Researcher: The target is an alkyl hydroperoxide reductase subunit C/thiol specific antioxidant domain-containing protein from Cyclobacteriaceae, possibly just one domain: MKKLATASLLFLCVILTCAAQNLNELSATDAVTGSPKSLGSMVNGKGIVLVFHSLNCPFTKMYEGRLKAMKSTFQNQGFAFALVNPEVGNAEADQLPLRTFIDQTGLKMAYLIDAGQAWTKAFNITKIPEVIVLVKGENGLEIQYRGAIDNNPQAESAVSEKYLERALNQILRGETTTPGQVRAVGCNVRTY

The starting design is a 63-residue minibinder: DEEYDEIEIKIMEELYKEQKAKGMKKKDIIKFFEGFLGEPLDENVSEENLLEYLKEQYKKSKQ

Here is the predicted structure of the unmutated complex.
Amino acid sequence: MKKLATASLLFLCVILTCAAQNLNELSATDAVTGSPKSLGSMVNGKGIVLVFHSLNCPFTKMYEGRLKAMKSTFQNQGFAFALVNPEVGNAEADQLPLRTFIDQTGLKMAYLIDAGQAWTKAFNITKIPEVIVLVKGENGLEIQYRGAIDNNPQAESAVSEKYLERALNQILRGETTTPGQVRAVGCNVRTY
Amino acid sequence: DEEYDEIEIKIMEELYKEQKAKGMKKKDIIKFFEGFLGEPLDENVSEENLLEYLKEQYKKSKQ
């Protein structure tokens, strides 16, 4: 009777431990370096901004300049930035266009290949671009903001709500993000 | 939800006009919007009906 109760308790602890570590262990090849990266290994400071992205979506092109500026502003304040592509595979022929994109745009960030869509499914991503802002919390990585970058993809000069910038500044001040989520406008993500 | 749907439809219309102004062929416009909608599209739709077809496909994708 003691051995059965001990085995059941250990089984429950193992299950709980695995669930708590799931986001840290998300892994993908970085097309820029050709090396695998885990989500947890990229969070060395305050947090990380994940931008779900593809080369064929016109909305991601609209935001290129704003993302470059956002990275420049916040990278020295402890936020890593990474692109995540749910629409390509891990072959070298799939990696080359992504590497070329980084070189040509000068975004200078990781470009992760979510070939099996494990990241897409874990974050329930439905739009491109959609951002996920993660910080280290008591129980692992925590989403502090998700959704739209701002309220006007087509015209930066007409933006009246800078959702991502606001969230990052609120996190730096130790404040609750408000809003914590805004529905993204973008291309649909095809899940498989 | 309705407000975001209207924004995406308006952007779709503006993108459609942009691609046509660039002289993009019907087949290539359809491939462009396959990226936007995240699904394959019917290549046999007439050019006259293409914009309305794209709007219909958007509305279907919303469930």

Where does it sit?

Modeller: The binder's first helix lies along a target loop containing R183, V185 and G186, near target K127. Binder I11, L15 and F36 cover a hydrophobic patch of target P58, F59 and M62, and F36 pairs backbones with target N188. Structures and effects alike are computed, with nothing measured in a lab.

Researcher: Binder F32, in helix 2, rests on target P58. Would the F32T candidate bind less well than the starting design?

Modeller: No, it is predicted to bind better, and becomes the parent sequence. Threonine still meets P58, so a smaller side chain may fit more comfortably.

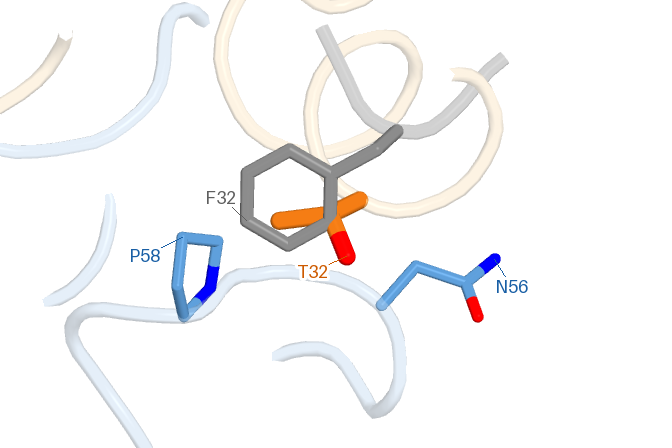
F32T beside target N56 and P58, with the old side chain gray, the new one orange and target residues blue. Throughout, dashed lines are the polar contacts of just the one model drawn; the discussion ignores those that don't recur across predictions.

Researcher: Binder S61, in helix 3, hydrogen-bonds to target N188. Does S61N make a weaker binder?

Modeller: Yes, weaker in the prediction, so serine stays. Asparagine only grazes N188, probably being too long to form the same bond.

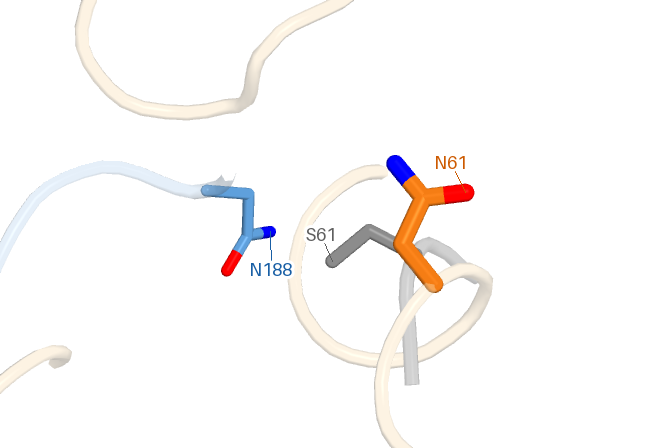
S61N beside target N188.

Researcher: Binder I7, in helix 1, lies against target V185. If I introduce I7R, does binding go down?

Modeller: Yes, predicted binding drops sharply, and the parent sequence stands. Arginine hardly reaches target V185 and N151. A charged group seems a poor replacement for hydrophobic contact with valine.

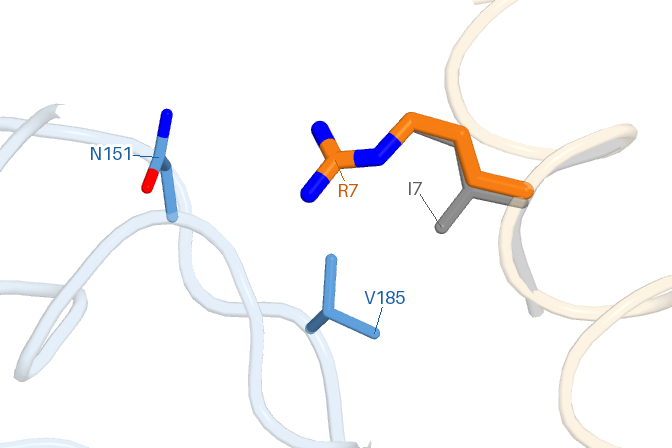
I7R with target N151 and V185.

Researcher: Binder E8, in helix 1, forms a salt bridge with target K127, touches V185 and hydrogen-bonds to the G186 backbone. Would E8K bind less well?

Modeller: Yes, it is expected to bind far less well, and is set aside. No reliable pose emerges. Lysine would plausibly repel K127, and it cannot accept a backbone hydrogen bond.

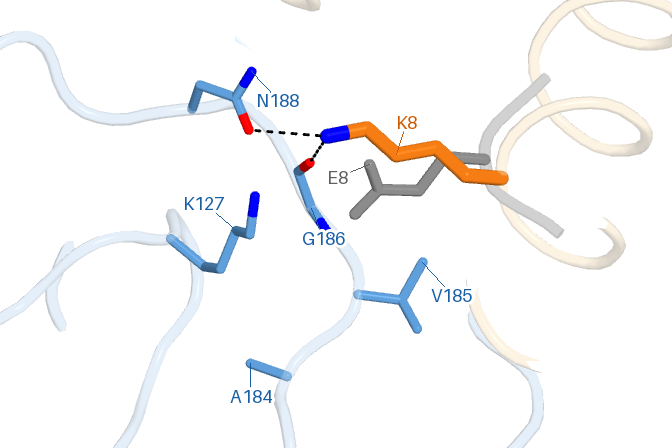
E8K with target K127, V185 and G186.

Researcher: Binder E39, in a loop, just brushes target R190. Does E39Y weaken binding?

Modeller: Yes, modelled binding is weaker, so glutamate remains. Tyrosine rests against R190, but the closer contact may not repay the lost charge attraction.

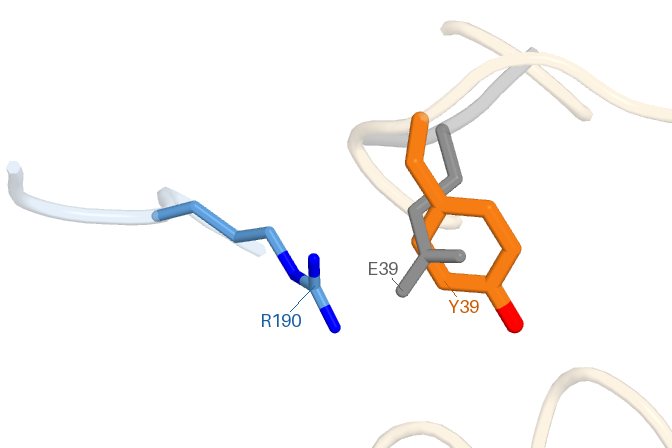
E39Y beside target R190.

Researcher: Binder E14, in helix 1, hydrogen-bonds to target Q154, while binder G35, in helix 2, skims target N56 and C187. If I introduce E14S and G35Q, does binding go down?

Modeller: Yes, it drops in the prediction, and neither is kept. Serine retains the Q154 bond, and glutamine meets N56 and hydrogen-bonds to target E87. However, binder S61 loses its bond to target N188. That may contribute, though neither mutation can be blamed separately.

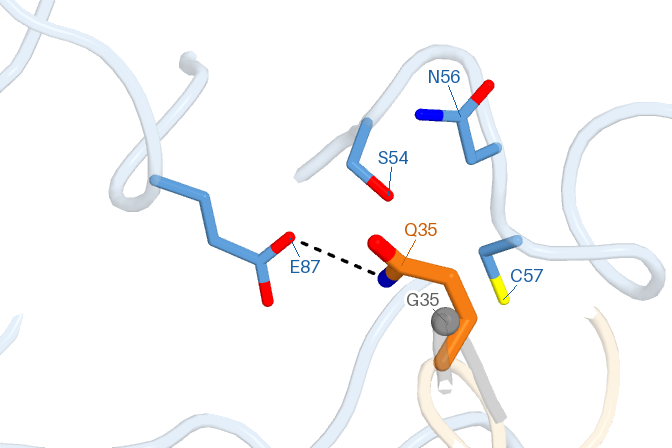
G35Q with target S54, N56, C57 and E87.

Researcher: Would E14D alone, shortening that partner of target Q154, bind less well than the parent sequence?

Modeller: No, it is predicted to bind better, and is carried forward. Aspartate also bonds to Q154, so the contacts don't explain the gain.

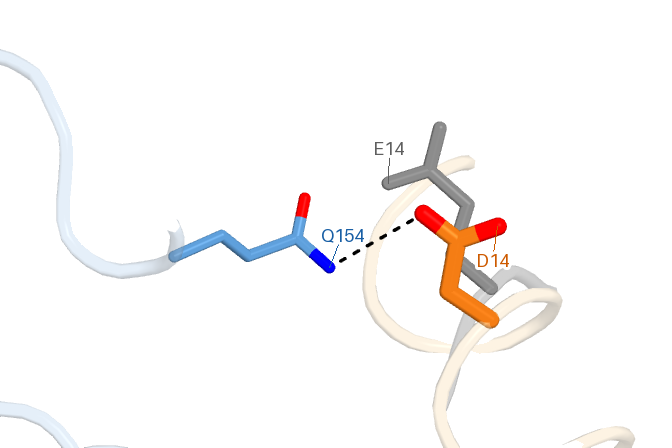
E14D beside target Q154.

Researcher: Binder G35 now lightly touches target N56, C187 and N188. Does G35K make a weaker binder?

Modeller: Yes, a much weaker one by prediction, so glycine stays. Lysine leans on N56, but this close approach may leave little room for a long side chain.

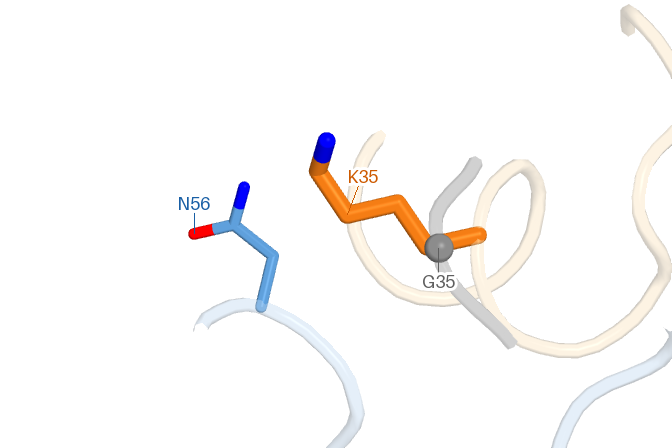
G35K beside target N56.

Researcher: Binder Y4, in helix 1, sits against target R183 and V185. If I introduce Y4K, does binding go down?

Modeller: No, computed binding goes up, and Y4K joins the parent sequence. Lysine keeps both contacts, while R183 gains a backbone hydrogen bond with binder D1 and a salt bridge with binder E8. Removing the ring may let R183 settle closer.

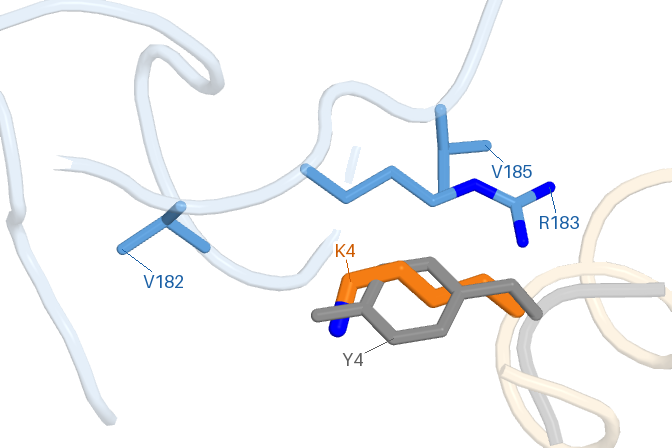
Y4K with target V182, R183 and V185.

Researcher: Binder D5, in helix 1, has a salt bridge to target R183. Would the D5E candidate bind less well?

Modeller: Yes, less well as modelled, so aspartate is retained. Glutamate scarcely contacts R183, and binder E8 loses its bridge there too. The charge is the same, which suggests that length matters.

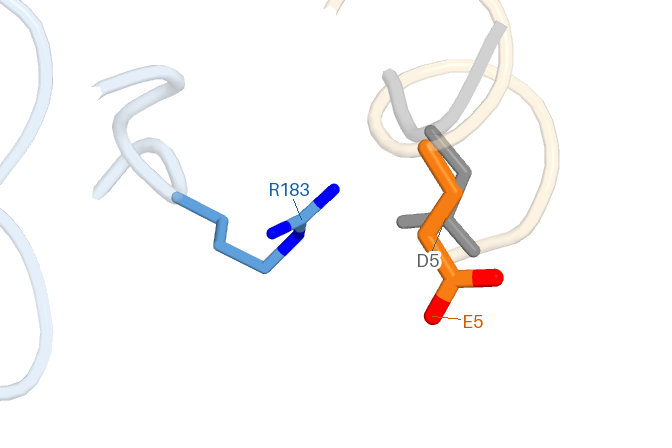
D5E beside target R183.

Researcher: Binder I7 and E8 both touch target V185, and E8 also engages target K127, R183 and G186. Do I7L and E8W together weaken binding?

Modeller: Yes, predicted binding is far weaker, and both are discarded. There is no dependable pose to inspect. Losing glutamate's polar bonds is a likely cause, though leucine's share is unknown.

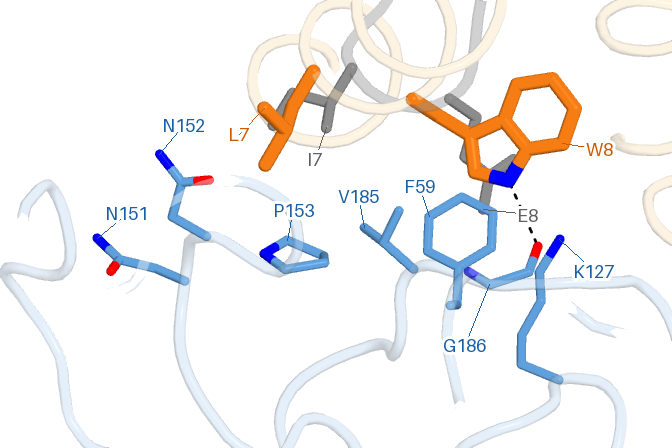
E8W and I7L with target F59, K127, V185 and G186.

Researcher: Binder I7 contacts target V185, and binder G38, in a loop, grazes target N188 and R190. If I introduce I7M and G38K, does binding go down?

Modeller: No, it is expected to go up, and both enter the parent sequence. Methionine keeps the V185 contact. Lysine hydrogen-bonds to target S54 and N56, lies against N188 and forms a salt bridge with E87. Binder K4 also gains a bond to the target R183 backbone. The new polar network could explain the gain, but neither mutation is tested alone.

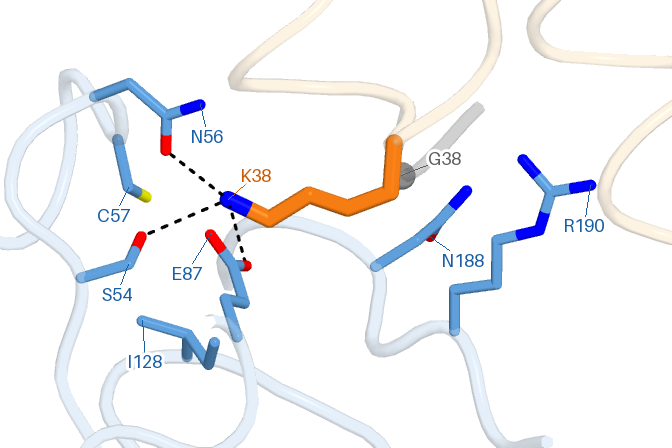
G38K with target S54, N56, E87 and N188.

Researcher: Binder T32 now only brushes target N56 and P58. Would T32V bind less well?

Modeller: No, about as well in the prediction, and the parent sequence keeps threonine. The similarly sized valine rests on P58, suggesting that the hydroxyl matters little.

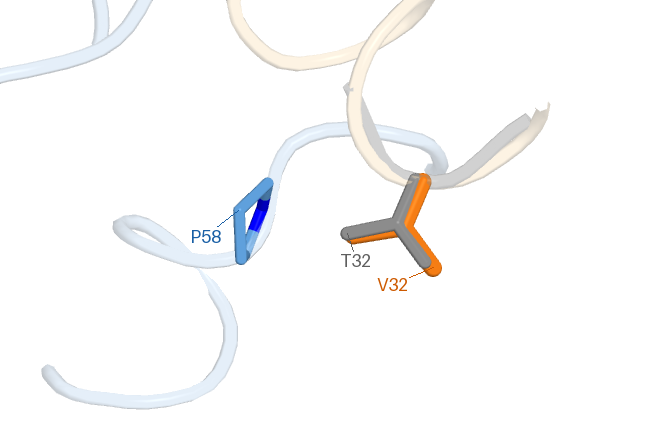
T32V beside target P58.

Researcher: Binder L15, in helix 1, covers target P58 and M62. Does L15A make a weaker binder?

Modeller: Yes, far weaker as computed, so leucine stays. Alanine makes no lasting target contact. Binder F36 picks up target C187, but binder K4 and K38 lose their hydrogen bonds to target R183 and S54, respectively. Leucine's hydrophobic bulk probably helps seat the whole binder.

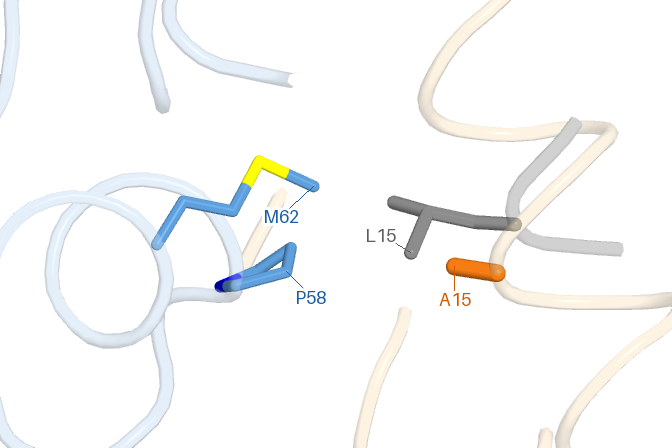
L15A with target P58 and M62.

Researcher: Binder E8 pairs with target K127 and R183, besides contacting V185 and G186. If I introduce E8Q, does binding go down?

Modeller: Yes, predicted binding falls steeply, and the candidate is dropped. Glutamine preserves the V185 contact and G186 bond, but neither salt bridge. Binder Y58 gains a hydrogen bond to target R183, while binder L15 leaves target M62 and binder K38 loses its bond to target S54. Since glutamine is nearly the same shape, the negative charge appears to be what counts.

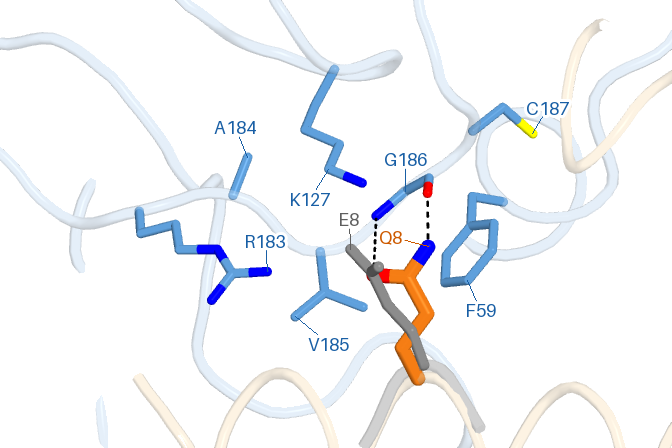
E8Q with target K127, R183, V185 and G186.

Researcher: Binder E8 thus keeps those salt bridges, and binder G35 skims target N56, C57 and C187. Would a candidate with E8I and G35D bind less well?

Modeller: Yes, far less well by prediction, so neither is adopted. No trustworthy pose results. Losing the charge at position 8 could suffice, leaving aspartate's effect unresolved.

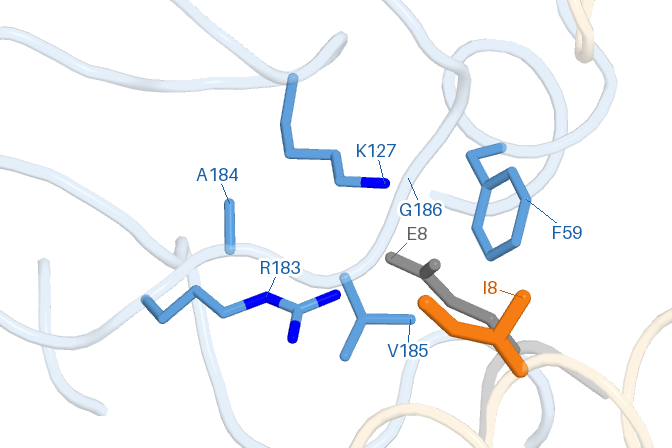
E8I laid onto the earlier design's pose, with target K127, R183, V185 and G186.

Researcher: Which design comes out best overall?

Modeller: The one carrying Y4K, I7M, E14D, F32T and G38K. It is predicted to bind far better than the start, with a confidently modelled interface: DEEKDEMEIKIMEDLYKEQKAKGMKKKDIIKTFEGFLKEPLDENVSEENLLEYLKEQYKKSKQ

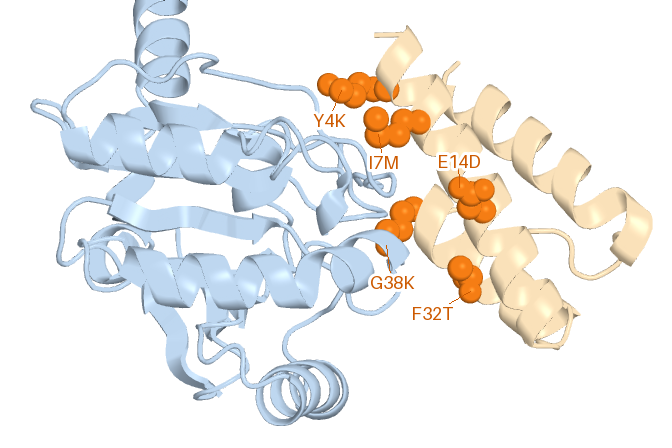
The final complex, with the target pale blue, the binder pale orange and side chains that differ from the start as orange spheres.

Researcher: What does this target want from a binder?

Modeller: The predictions favor glutamate at binder position 8, facing target K127 and R183, with a short aspartate at 5 sharing R183. They favor hydrophobic side chains at 7, against target V185, and at 15, over target P58 and M62. Binder I11 and F36 cover target F59, though neither is varied.

Around that core, they favor lysine at 4, aspartate at 14, a compact residue at 32, glutamate at 39 near target R190, and serine at 61 for target N188. Lysine at 38, reaching target E87, is favored in combination with methionine at 7. They argue against neutralizing or reversing the charge at 8, shrinking 15 to alanine, putting arginine at 7, or replacing glycine at 35 with a long side chain.